# Designing a minibinder against a Paracoccus SPOR domain-containing protein

The target is a SPOR domain-containing protein from Paracoccus, possibly one domain of it: MAPVQQASVASGAPLVQIGAFDSGAIAESEWSRVSARYGELFSGKAPVVQEHKAGGRTFYRLRVAGFDNRDDARKFCAALIEAGTDCIPAVAK

The starting minibinder is: QNEWEGWMFEFGEDRRDLDFKLAFARREIAELREMLATGAGDRRETERLLRAYQRRERRLERRLAQ

Predicted structure:
């Protein structure tokens, strides 16, 4: 079964978004790449791939769950940003 | 709600995408400065985070100026 899934986190839970891709498979591949490359940073984190539609196009957002609070997500994003990877804090709906 | 949260990693990034990223970076900077002013959190870590987001802000500003 493909590991593309909707977020199952509580509304308001802190997330980050690290990319958006044309397919869930690409998002899954990117998760595997970054989580392996930054293994310690991603310890205890889980992918959340969400379908998003904008401008008549469909994208798959690669989000990361597993943060206790906004400060935790901020630290995670800062580490990725310094390593050259995009990261934006977000919250679960 | 926020349709632009679905950012793409593609050549020729959308200007709206850059604006969203810049606004978030500035919000983080403001919050980190407040934490320093009030003594909330670990000072050295907060300063490190502030510098990281300030560097991101500068990079985004340069891309928007192109």
């Amino acid at each position: 079964m493909a590991p593309v899934q909707q977020a199952s986190v509580a509304s308001g839970a802190p997330l980050v978004q690290i990319g958006a891709f044309d397919s869930g498979a690409i998002a899954e591949s990117e998760w595997s790449r970054v989580s392996a490359r930054y293994g310690e940073l991603f310890s205890g984190k889980a992918p959340v791939v969400q379908e998003h539609k904008a401008g008549g196009r469909t994208f798959y957002r690669l989000r990361v769950a597993g943060f206790d609070n906004r400060d935790d997500a901020r630290k995670f994003c800062a580490a990725l940003i310094e390593a050259g990877t995009d990261c934006i804090p977000a919250v679960a709906k | 709600q926020n349709e632009w949260e679905g950012w793409m990693f593609e050549f020729g990034e959308d200007r709206r995408d850059l604006d969203f990223k810049l606004a978030f970076a500035r919000r983080e900077i403001a919050e980190l400065r407040e934490m320093l002013a009030t003594g909330a959190g670990d000072r050295r870590e907060t300063e490190r985070l502030l510098r990281a987001y300030q560097r991101r802000e500068r990079r985004l500003e340069r891309r928007l100026a192109q």

All structures and binding outcomes here are computed predictions, not measurements.

## Along the target's helical face

The first mutant, A52V in the binder's third helix, is predicted to improve binding greatly. The starting design cannot be placed reliably on the target, whereas the mutant docks with V52 against target A78, I81 and E82. Valine's extra methyl groups probably fill a shallow, mostly nonpolar patch that alanine cannot. This mutant becomes the baseline.

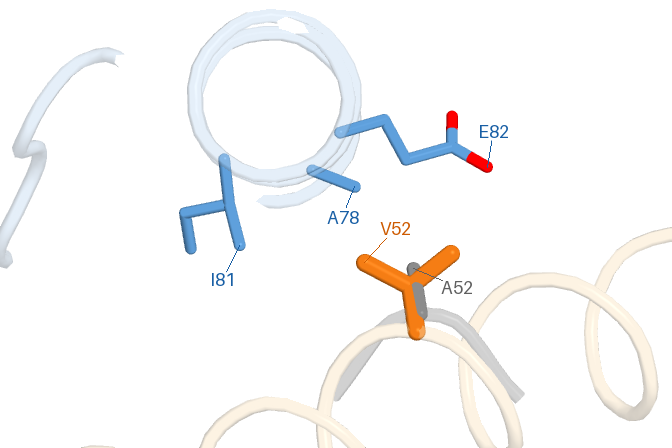
A52V beside target A78, I81 and E82, with the old side chain gray, the new one orange and target residues blue. Only one of the repeated predictions is pictured each time, with dashes for its possible hydrogen bonds; a bond that most other predictions lack is treated as absent in the text.

R27E, in the second helix, is computed to be strongly unfavorable. Binder R27 lies near the like-charged target R70, so reversing the charge might seem attractive, but E27 finds no lasting partner and the binder moves. The contacts do not explain the loss, and arginine stays.

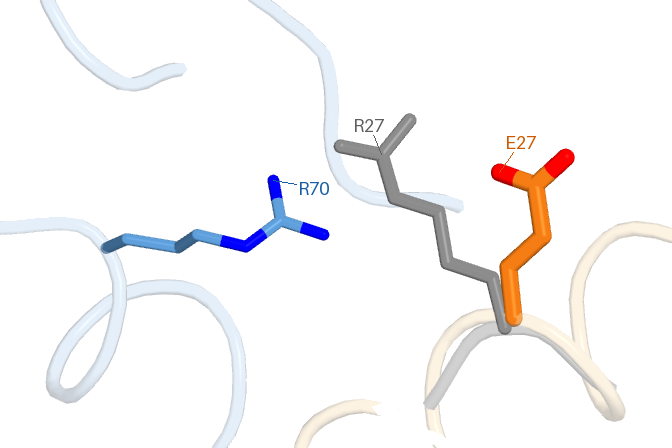
R27E with target R70.

With L49S, in the third helix, the modelled interface deteriorates. Leucine rests against target K75, while serine only grazes K75 and A78. The binder resettles and its M35 reaches target D71, which apparently does not make up for lost cover on the lysine's aliphatic stem.

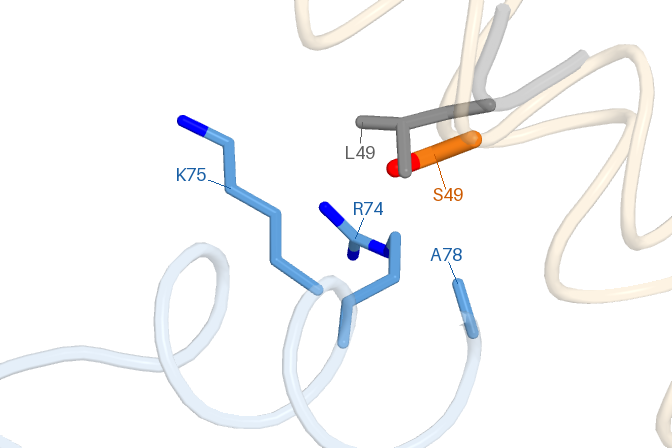
L49S with target R74, K75 and A78.

V52H is predicted to impair binding severely. Valine's contacts with target A78, I81 and E82 give way to a complex with no reliable arrangement. The imidazole is probably too large and too polar for this patch.

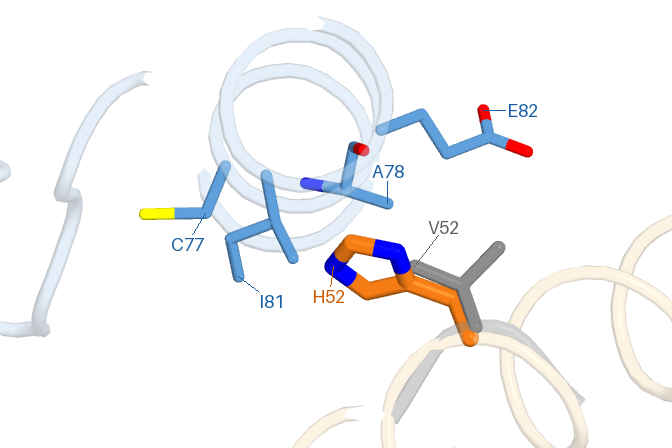
V52H laid onto the baseline pose, with target C77, A78, I81 and E82.

V52L also underperforms badly in silico, and again the binder has no dependable placement. Leucine is thoroughly nonpolar, so hydrophobicity is not enough. Taken with alanine and histidine, this suggests a tight preference for valine's size and branching, and V52 is retained.

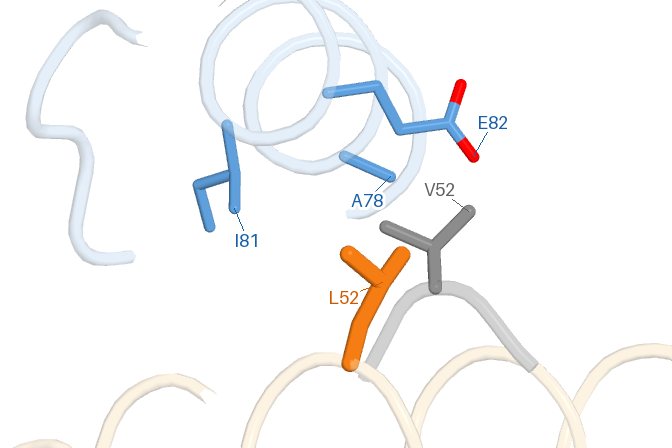
V52L with target A78, I81 and E82.

## The periphery and the middle of the interface

E3K, in the first helix, is predicted to be harmless but no help. The binder adjusts its position, yet neither glutamate nor lysine engages the target consistently, so charge here seems to matter little. The baseline is unchanged.

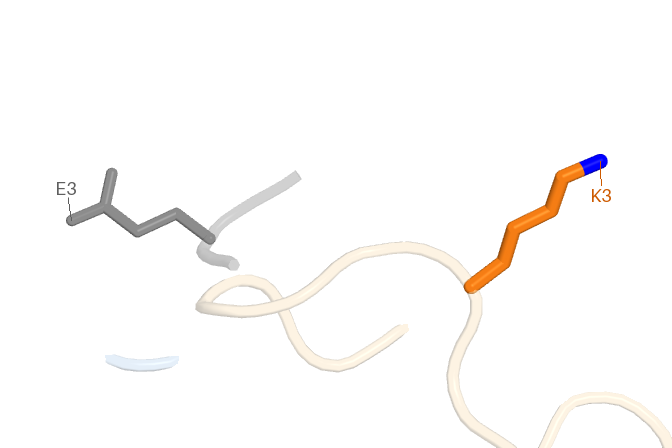
E3K, with the old binder laid onto the new pose and no target residue near enough to draw.

Pairing R27Q with L32V, both in the second helix, is computed to be very unfavorable. Glutamine removes the like charge near target R70 without forming a contact of its own. Valine only brushes target R74, which leucine lay against, and the binder is displaced. Either mutation could be responsible, and neither is kept.

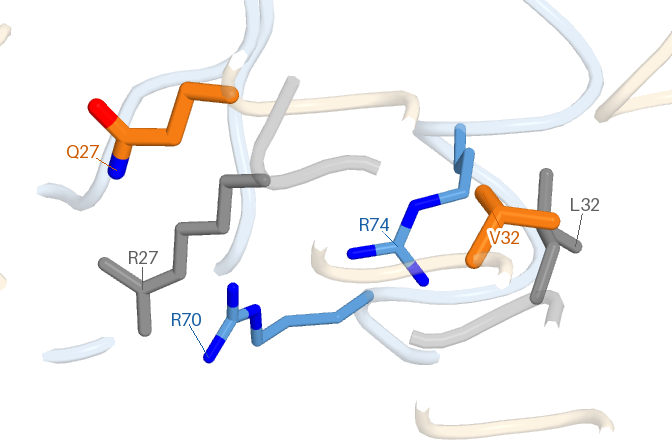
R27Q and L32V with target R70 and R74.

The double mutant F20D and R56V leaves predicted binding about where it was. Binder position 20 lets go of target I88, and position 56 trades packing against target I81 and a salt bridge to D86 for glancing contacts with I81 and I88. As the binder moves, its K21 loses target D86 and its Y53 stops packing against A78 and I81.

In exchange, binder E13 hydrogen-bonds to target Q17, while binder D17 hydrogen-bonds to target H52 and pairs with target R61. These gains may offset the losses, so the draw does not show that either position is unimportant. The baseline stays.

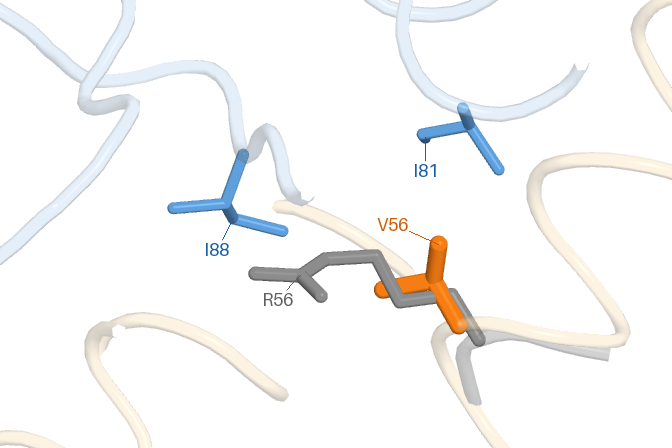
R56V, with the old binder laid onto the new pose, beside target I81 and I88.

Y53R, in the third helix, is predicted to be very harmful. Tyrosine lies across target R74, A78 and I81 and hydrogen-bonds to the backbone of R74 and A78, whereas the arginine mutant has no trustworthy docking. Arginine likely replaces the flat ring poorly, and it would bring positive charge toward target R74 and K75.

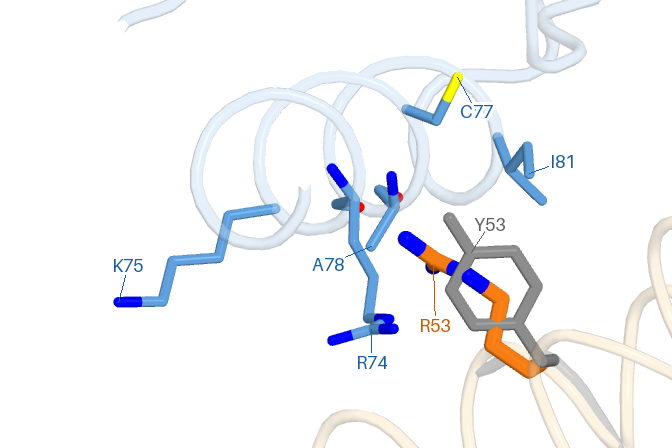
Y53R laid onto the baseline pose, with target R74, K75, C77, A78 and I81.

## Around target I88 and the basic residues

F24M, in the second helix, outperforms the baseline in silico. Both side chains sit against target I88, so the contacts alone do not explain the gain. The binder does reposition, and flexible methionine may accommodate the branched isoleucine better than a rigid ring. The baseline now carries A52V and F24M.

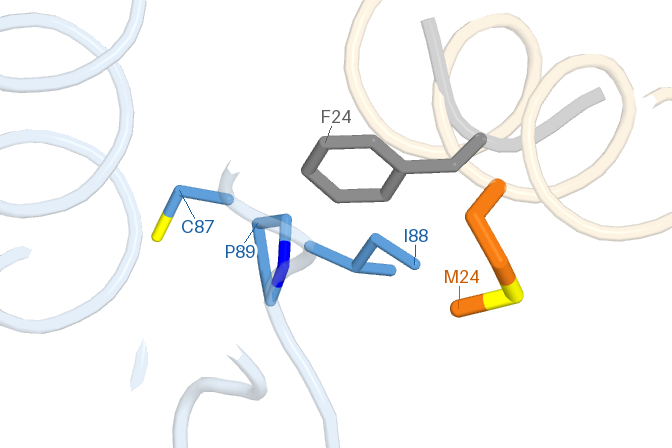
F24M with target C87, I88 and P89.

With F20Y and L32A together, the modelled interface deteriorates sharply. Tyrosine keeps phenylalanine's contact with target I88, but alanine no longer reaches target R74, and binder Y53 also loses its packing there as the binder moves. That casts suspicion on L32A, although this pair cannot separate the two mutations.

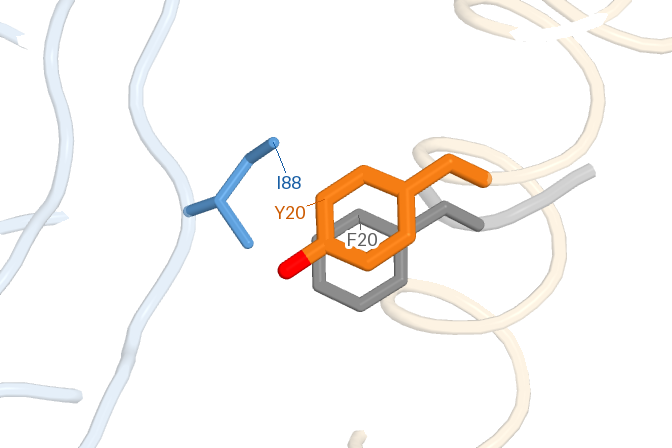
F20Y with target I88.

L49F is predicted to impair binding substantially. The ring keeps leucine's contact with target K75 and adds A78, and binder E45 gains a salt bridge to K75. However, the binder is repositioned and its F20 leaves target I88. Since serine also does worse, position 49 seems to suit a medium aliphatic side chain, and leucine stays.

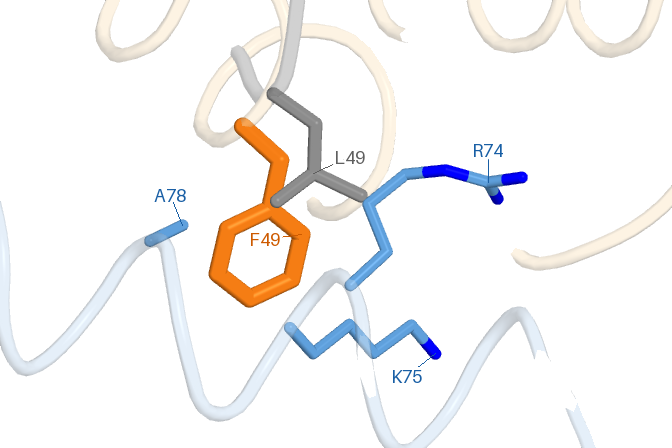
L49F with target R74, K75 and A78.

The combination of K21M and M24E underperforms in silico. Binder K21 forms a salt bridge with target D86 and lies along I88, which methionine merely skims. At position 24, glutamate gives up I88 for a faint contact with target P89, and the binder settles differently. Losing the ion pair and losing nonpolar cover are both plausible causes.

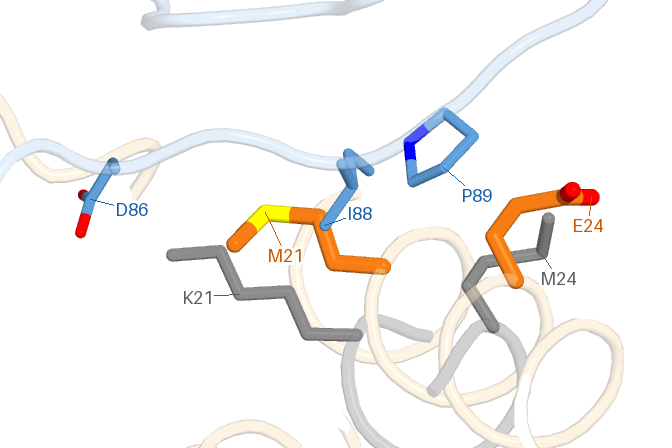
K21M and M24E with target D86, I88 and P89.

E31I with R59Q is computed to be unfavorable. Binder E31 lies against target R70 and forms salt bridges with R70 and R74, both of which isoleucine hardly reaches. R59Q removes only a marginal contact with target I81, and the binder again moves. The lost salt bridges are the likelier cause, though neither mutation is tested alone.

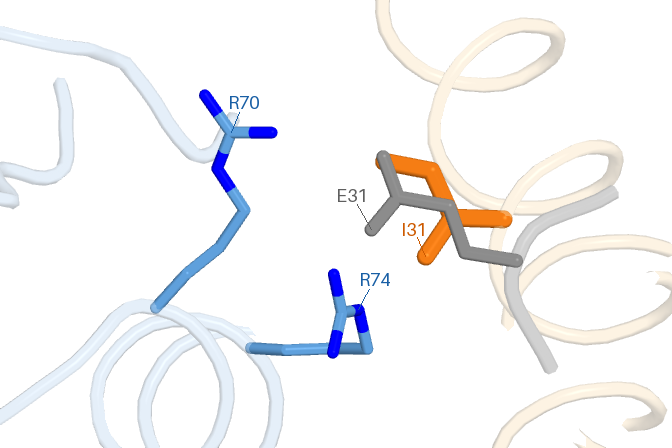
E31I with target R70 and R74.

On its own, L32A is predicted to be severely harmful. Leucine lies against target R74, and with alanine the binder cannot be placed with confidence. This mutation could therefore account for the drop seen with F20Y, whose own effect remains unknown. The long aliphatic stem of R74 appears to need a sizeable nonpolar partner.

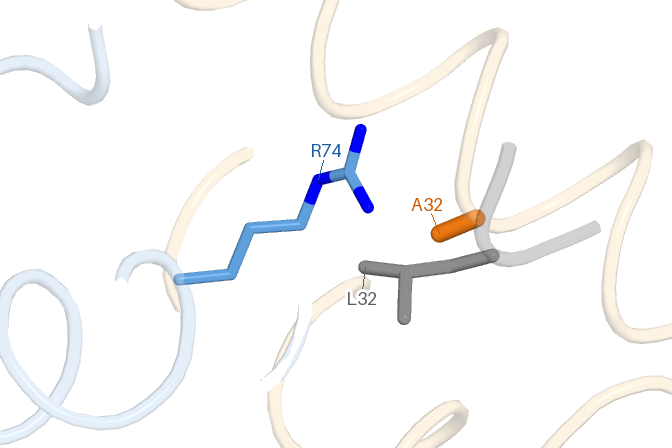
L32A with target R74.

## The target's strands and the flanks of its helix

E13I together with R56F is predicted to improve binding markedly. Binder E13 has no persistent partner, but isoleucine nestles against target A20 and F59. At position 56, phenylalanine gives up the salt bridge to target D86, keeps I81 and adds packing against D86 and I88.

The binder also reseats, bringing its D17 against target A20 and its F20 against target Q17, while its K21 hydrogen-bonds to the backbone of target I18. Broader nonpolar burial probably drives the gain, but the credit cannot be divided. Both mutations join the baseline.

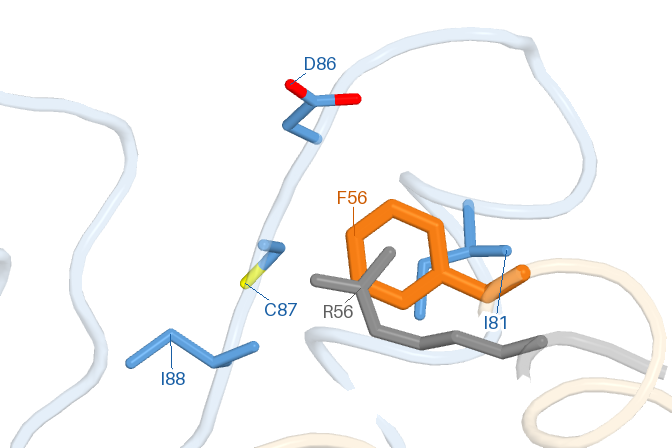
R56F with target I81, D86, C87 and I88.

R55Y, in the third helix, is computed to be neutral. Arginine only brushes target E82, whereas tyrosine leans on target I81. Binder V52, Y53 and F56 already surround that isoleucine, so further cover may add little. The mutation is not carried forward.

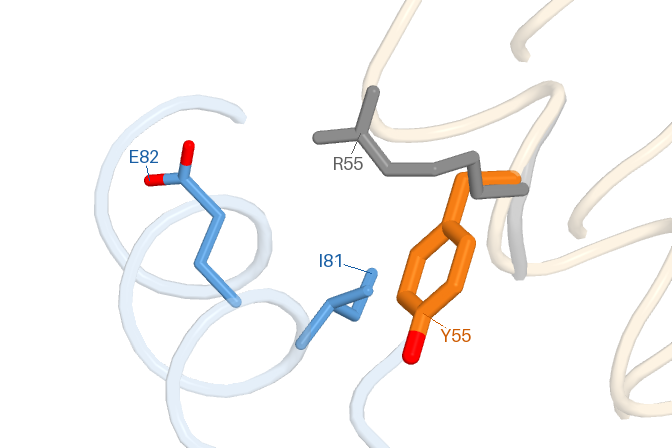
R55Y with target I81 and E82.

E28K, in the second helix, is predicted to impair binding. Glutamate forms salt bridges with target R70 and R74 and rests against P89. Lysine keeps P89 and lies along R74, but sets its positive charge beside that arginine, and binder E31 loses its own salt bridges to R70 and R74. The reversal seems to disrupt the whole charged cluster, so E28 stays.

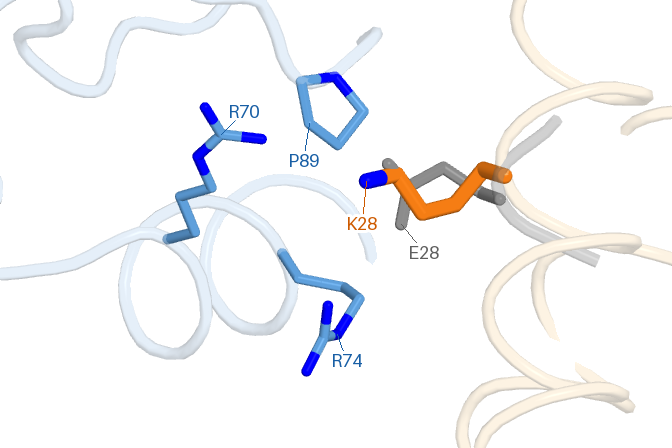
E28K with target R70, R74 and P89.

## The complex as a whole

The best design overall carries E13I, F24M, A52V and R56F. It far outperforms the start in silico, and its interface is predicted with confidence.

Its sequence is: QNEWEGWMFEFGIDRRDLDFKLAMARREIAELREMLATGAGDRRETERLLRVYQRFERRLERRLAQ

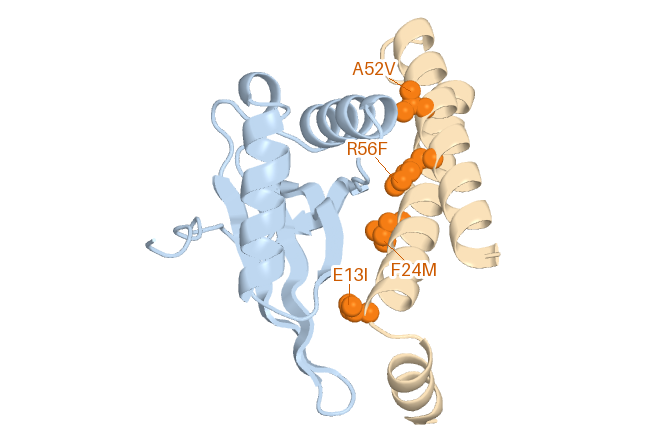
The whole final complex, with the target pale blue, the binder pale orange and side chains that differ from the start as orange spheres.

The predictions favor a closely fitted nonpolar surface along the target's helix. Binder position 52 calls for valine against target A78, I81 and E82, and position 53 for tyrosine, which supplies both ring packing and backbone hydrogen bonding. Leucines at binder positions 32 and 49 suit the stems of target R74 and K75.

Beyond that helix, the models prefer methionine to phenylalanine at binder position 24, against target I88. They also favor, as a pair, isoleucine at 13 against target A20 and F59 and phenylalanine at 56 across target I81, D86 and I88.

Charge is best matched to the target's own. Acidic side chains at binder positions 28 and 31 face target R70 and R74, with the clearer evidence for 28. In the final model, binder K21, R59 and R63 pair with target D86, and binder R48 with target E82, although none of these is tested singly.

The predictions argue against shrinking L32, swapping L49 for a small polar or an aromatic residue, putting alanine, leucine or histidine at 52, and placing positive charge at 28 or 53. They also favor leaving binder R27 alone despite its nearness to target R70. Extra contacts are no guarantee of better predicted binding, as L49F and R55Y show.